# Editing a minibinder for an FCP1 homology domain-containing protein

The target is an FCP1 homology domain-containing protein from Bacteroidota, or possibly one domain of it.

Target sequence: MLIFLDIDGVMAPANSWKRPEFLSDGFPAFSHRATQALQRIISETSADIVLTTSHKSNYSVEEWKNIFAIRKLKTNKITRLTENTNHSSRKEEILNWFNSNTVFEDFIIIDDDKSLNSLPELLKMNLIQTSAAVGLTDEIASEALALLEKKHIHLHNSTV

Starting binder: QSEEEHIALLRRLAEALQRMLEHGVEGLEEEANRLQRAVLEVASPEVVREFLRRQRAAREAAAR

Modelled complex:
């Protein structure tokens, strides 16, 4: 199970009227609500993370594991989209990943980026779009888990 | 014409992925990825919905 995870507007909601709190690692704090919601999804699915955030290339995978650990998130495997040197949209970045990677496991995309509204249907049906001001919530985590249970596409089905 | 062809393409992808899962076949990822790219280009909401409906019906029938 893969989570394509954004940070800004998901784990760190965009409250333009407050200064961001920074932790000892120099990275912004996550919202407590988003942290609990993500931990619930990971715990129930054993998901691995694919980071889509614009910050993805500013830190190594080891540094990202520490960023999550300091914020009390237990994670499995963490990977990242490739560095965005071409100023691609979030949609283009995700499509580029799927052009080079075969996905035979379940996935969800948790992101606030509006370019994702034009994803091809096979990807868009697994999109959990957040409000940038609110971010990830327990209600959204329940939606994500329900989506996985109802199964939109089982590409590795045991049918003939 | 195209709706049934696109559903068939989805089915081919599902079969390729199932084969990889069952056999762990190295070297078949490229074909599965090629099918994945093709499906992403052509699969409309209507095609995807109908494929899922057929897949669910087949799974339910097999459980009997």

Every structure and effect on binding below is a computed best guess, not a measurement.

## Nonpolar contacts across the helices

What do the binder edits L17K+L40G+P45G do?

Result: They are expected to hurt badly. In the starting binder, Leu17 rests on the target's Phe104 and Leu155, Leu40 on its Pro120, Leu122 and Leu123, and Pro45 on its Glu121. The variant cannot be placed reliably. Added charge and lost nonpolar surface are both plausible causes.

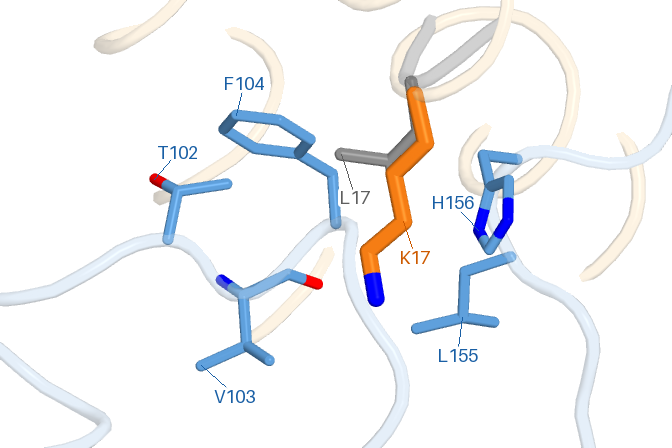
L17K overlaid on the earlier pose near target Phe104 and Leu155, with the old side chain gray, the new one orange and target residues blue. These views use one predicted model apiece and draw its polar contacts as dashes; the discussion ignores those that don't recur across predictions.

How does L17Q+P45A fare?

Result: It is a poorer predicted binder than the start. Polar glutamine replaces the leucine facing target Phe104 and Leu155, and alanine replaces the proline against Glu121. No dependable binding arrangement emerges, and neither edit can be blamed alone.

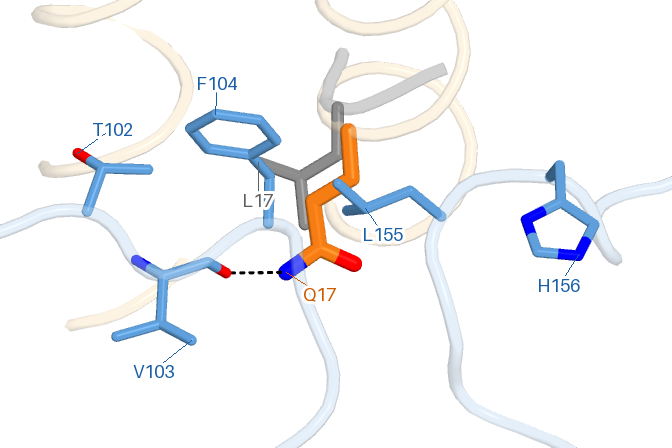
L17Q beside target Val103, Phe104 and Leu155.

What happens with V39I?

Result: The edit is predicted to be very harmful. Binder Val39 sits against target Leu122, and with isoleucine the docking becomes uncertain. There may be no room for an extra carbon.

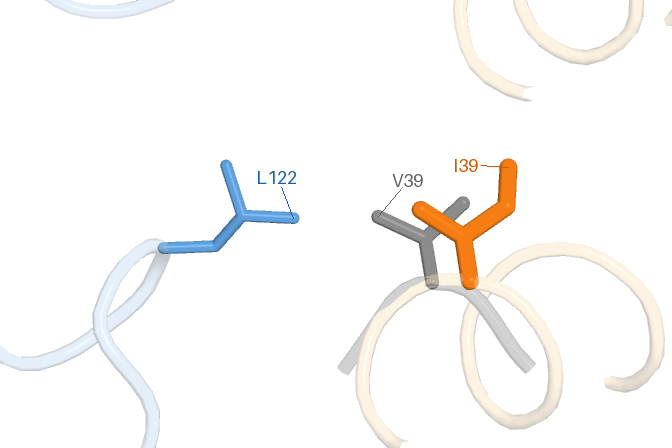
V39I overlaid on the earlier pose beside target Leu122.

## Around the target's Thr102 and Phe104

What is the effect of N33L?

Result: This variant is inferior by the score. Binder Asn33 hydrogen-bonds to target Thr102 and the backbone of Phe98 and Asn101. A leucine side chain cannot make such bonds, which may be why the variant finds no convincing fit.

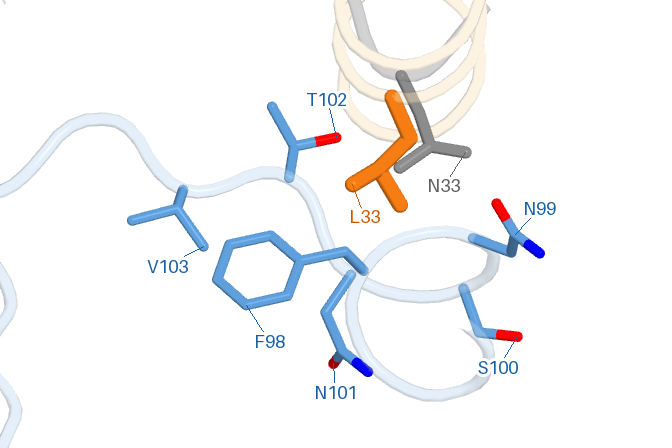
N33L overlaid on the earlier pose near target Phe98, Asn101 and Thr102.

And N33T at the same position?

Result: It is predicted to be harmless, but no gain, so the start remains the best design so far. Binder Thr33 keeps the hydrogen bonds to target Thr102 and loses those to Phe98 and Asn101, suggesting that the latter are dispensable.

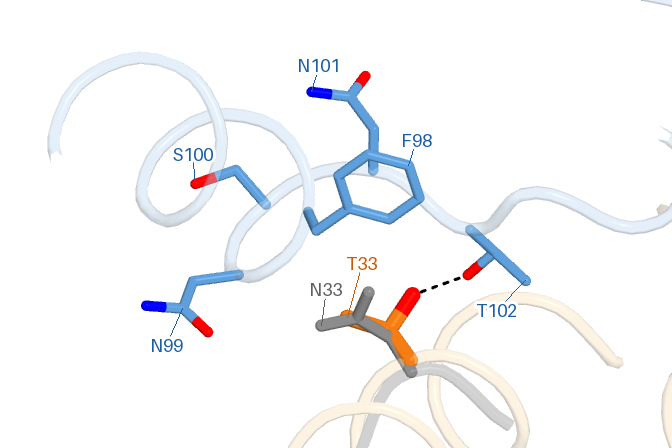
N33T near target Phe98, Asn101 and Thr102.

What does L21R do on the first helix?

Result: It is expected to help and is carried forward. Binder Leu21 leaned on target His156, whereas Arg21 lies against Phe104 and hydrogen-bonds to its backbone. Arginine's long stem and polar tip seem to suit a loop offering both a ring and an accessible backbone. The gain comes despite binder Val48 and Leu52 losing touch with target Ile153.

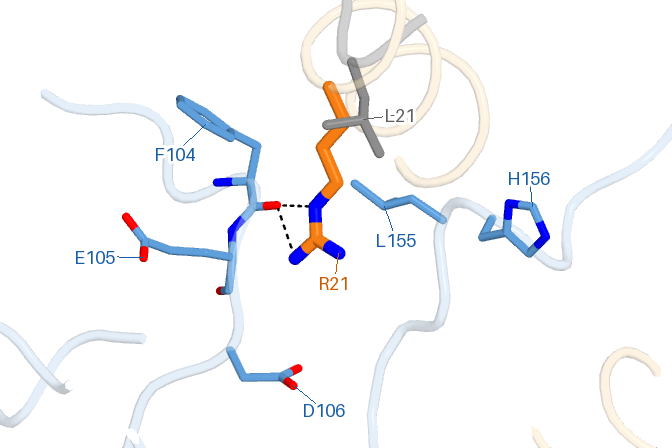
L21R among target Phe104, Glu105, Asp106 and His156.

How about E29R on the second helix?

Result: The edit is expected to hurt, and is dropped. Either residue only grazes target Thr102. Elsewhere, binder Phe51 gains contact with target Leu155, but Arg21 loses its hydrogen bond to Phe104, so the cost may be indirect.

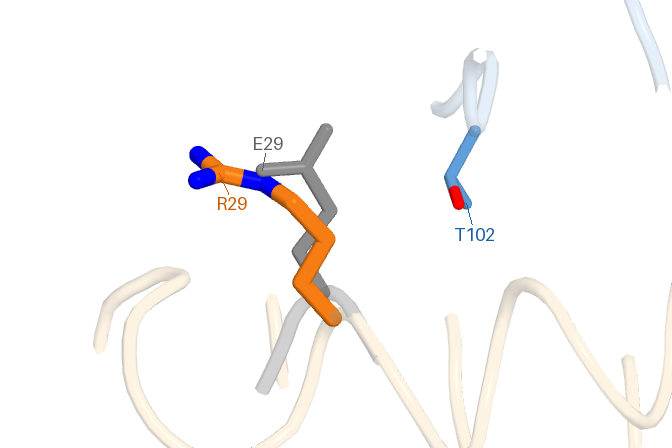
E29R beside target Thr102.

## The Leu122 patch and the Thr102 loop

What comes of L10F?

Result: It makes a poorer predicted binder than the best design so far. Both side chains contact target Leu122, but binder Met20 loses its contact with target Thr102. The bulkier ring may shift how the helix sits.

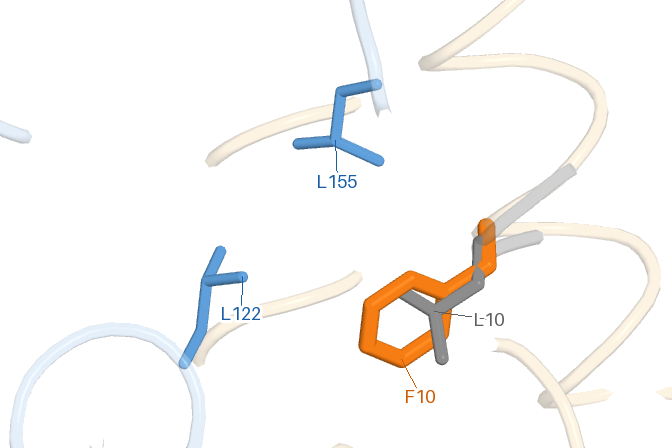
L10F near target Leu122 and Leu155.

What does the pair V25P+N33L do?

Result: The pair is predicted to be helpful, and both edits join L21R. Binder Pro25 touches target Phe104, as valine did, and may stiffen the binder's loop. Leu33 trades side-chain hydrogen bonds for packing against target Ser100 and Asn101, while its backbone still bonds to Thr102. Since N33L alone was unfavorable, its effect seems to depend on Pro25, Arg21 or both.

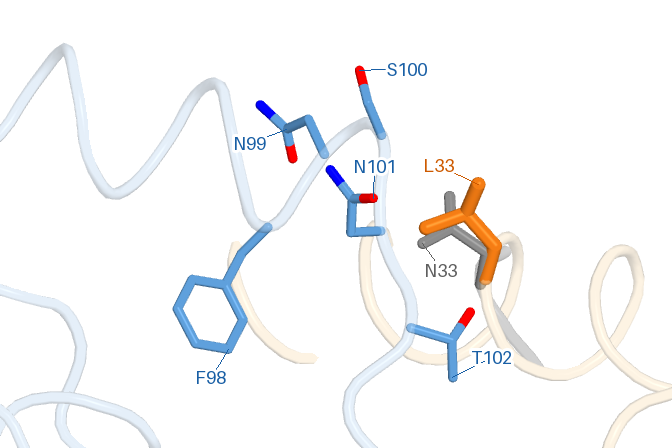
N33L beside target Ser100, Asn101 and Thr102.

How does R21Q+L40P+Q55L compare?

Result: It is far inferior by the score. The edits remove binder Arg21, bonded to target Phe104, and Leu40, seated on target Leu122 and Leu123. Gln55 had only marginal contacts. The variant has no trustworthy placement, and a proline could well disrupt the second helix, though its effect is not isolated.

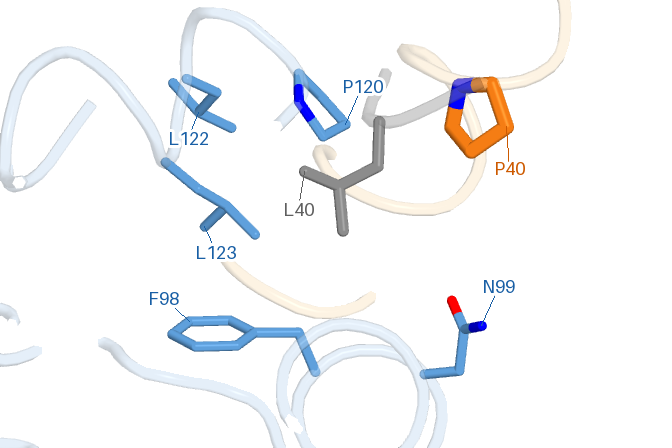
L40P overlaid on the earlier pose near target Pro120, Leu122 and Leu123.

What about L17I+Q18S+M20L, all on the first helix?

Result: These edits are expected to hurt severely. Binder Leu17 and Met20 both rested on target Phe104, with Met20 also reaching Thr102, while Gln18 only skimmed the target's tail. The variant's position is unresolved, perhaps because the reshaped side chains fit poorly around Phe104.

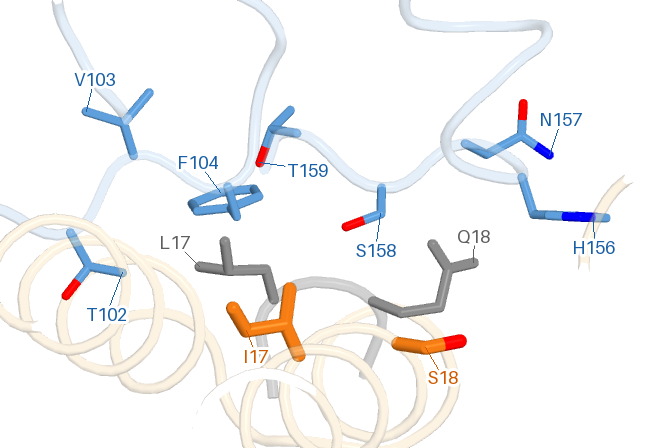
L17I+Q18S overlaid on the earlier pose near target Phe104, His156, Asn157 and Ser158.

What does V39A change?

Result: It gives a better predicted binder and is kept. Like the valine it replaces, Ala39 only brushes target Leu122, but binder Leu10, Ala43 and Val48 now settle against that residue. Together with V39I, this suggests that a small side chain here lets its neighbors close in.

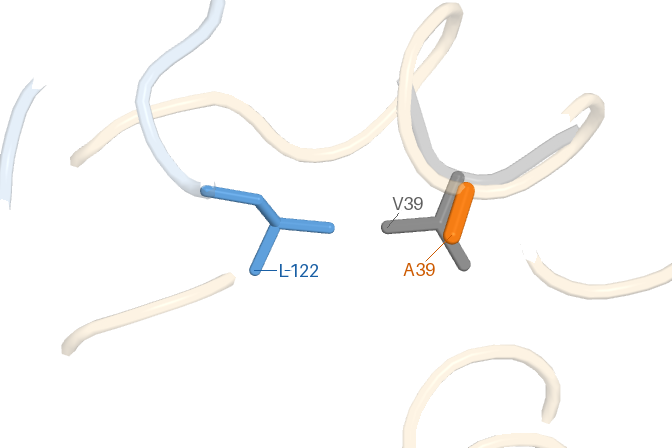
V39A beside target Leu122.

Where does L10I+L33Y+L52Y lead?

Result: The combination is predicted to be highly harmful. Binder Ile10 loses leucine's contact with target Leu122. Tyr33 lies along target Ser100 to Thr102, but its backbone bond to Thr102 is gone, as is that of binder Glu29. Binder Arg37 also stops packing against target Asn99. Tyr52's contacts with target Met125, Lys151 and Ile153 apparently cannot compensate.

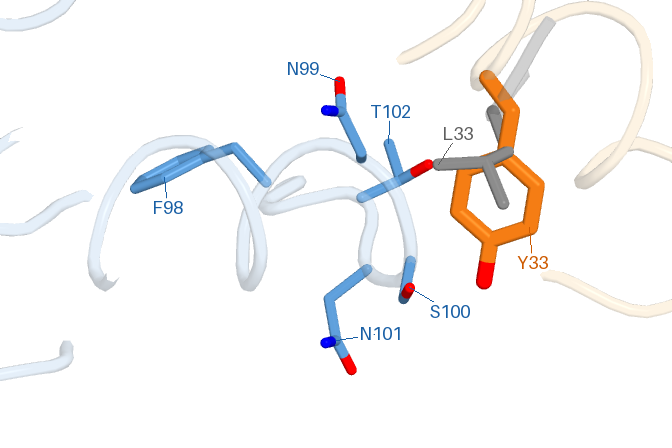
L33Y near target Ser100, Asn101 and Thr102.

## The binder's first and third helices

Does E60A make a difference?

Result: The variant is about level by the score and is not kept. Neither glutamate nor alanine at this binder position makes lasting contact with the target.

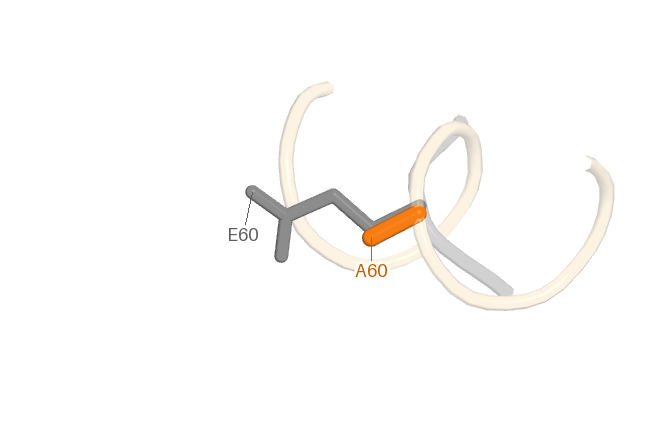
E60A, with no target residue close enough to draw.

What follows from H6I+L17Q+Q55M?

Result: This variant is superior by the score, and all three edits are kept. Binder Leu17 touched target Phe104 and His156. Gln17 stays on Phe104 and adds a hydrogen bond to the backbone of Val103. Met55 reaches target Ser158, where Gln55 had no stable contact, and binder Arg59 now meets target Asn157. Position 6 stays off the interface. The credit cannot be divided, and L17Q fared poorly earlier in different company.

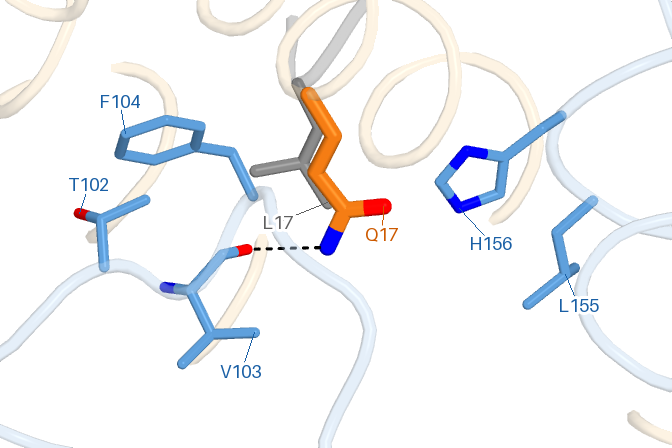
L17Q near target Val103, Phe104 and His156.

How does M20T+R59S turn out?

Result: It is a much poorer predicted binder than the best design so far. Binder Thr20 keeps methionine's contact with target Phe104 but no longer reaches Thr102, and Leu33 slips off target Asn99. These losses may outweigh a new hydrogen bond from Ser59 to target Asn157 and new packing of binder Glu29 against Phe104.

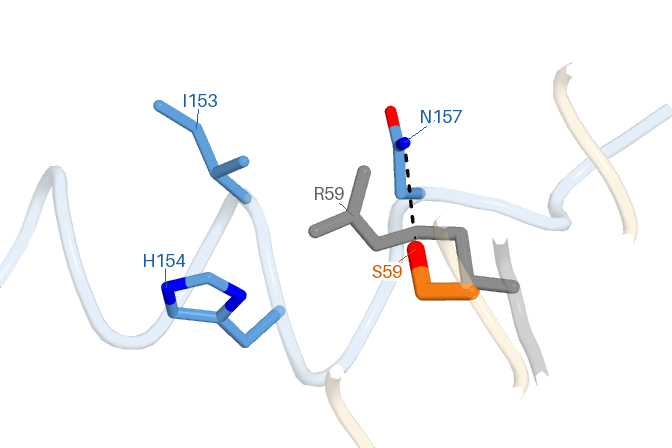
R59S near target Ile153, His154 and Asn157.

## The whole interface

The best design overall carries H6I+L17Q+L21R+V25P+N33L+V39A+Q55M. It is a far better predicted binder than the start, with a confidently modelled interface.

Final binder: QSEEEIIALLRRLAEAQQRMREHGPEGLEEEALRLQRAALEVASPEVVREFLRRMRAAREAAAR

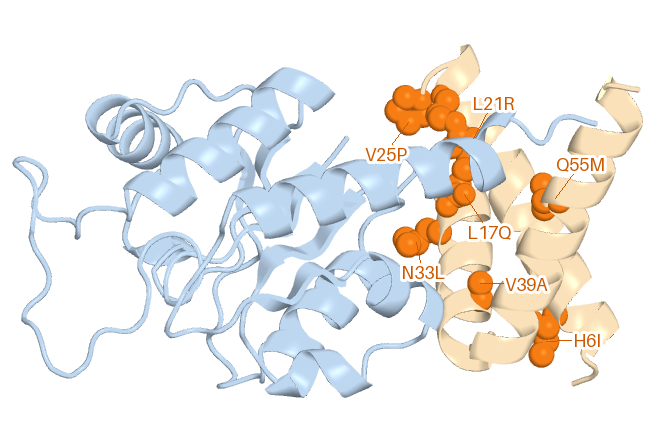
The final complex, with the target pale blue, the binder pale orange and side chains that differ from the start as orange spheres.

The predictions favor a binder that grips the target's stretch from Phe98 to Phe104 through both packing and hydrogen bonds to its backbone. Binder Gln17, Arg21, Gln36 and Arg37 supply long polar side chains for those bonds, while Met20, Pro25 and Leu33 add nonpolar surface. The backbones of Glu29 and Leu33 bond to target Thr102. Of these residues, Arg21 has the clearest support, from a single edit. Gln17 and Leu33 are favored only in particular combinations.

Around the target's Leu122, the predictions favor nonpolar side chains of modest size: binder Leu10, Leu40, Ala43 and Val48, with a small alanine at position 39. Met55 and Arg59 reach the target's tail, though their separate value is untested.

The predictions argue against extra bulk at binder positions 10 and 39, and against arginine at 29. Less certainly, because those edits came in groups, they also disfavor glycine or proline at 40, tyrosine at 33 and replacing Met20.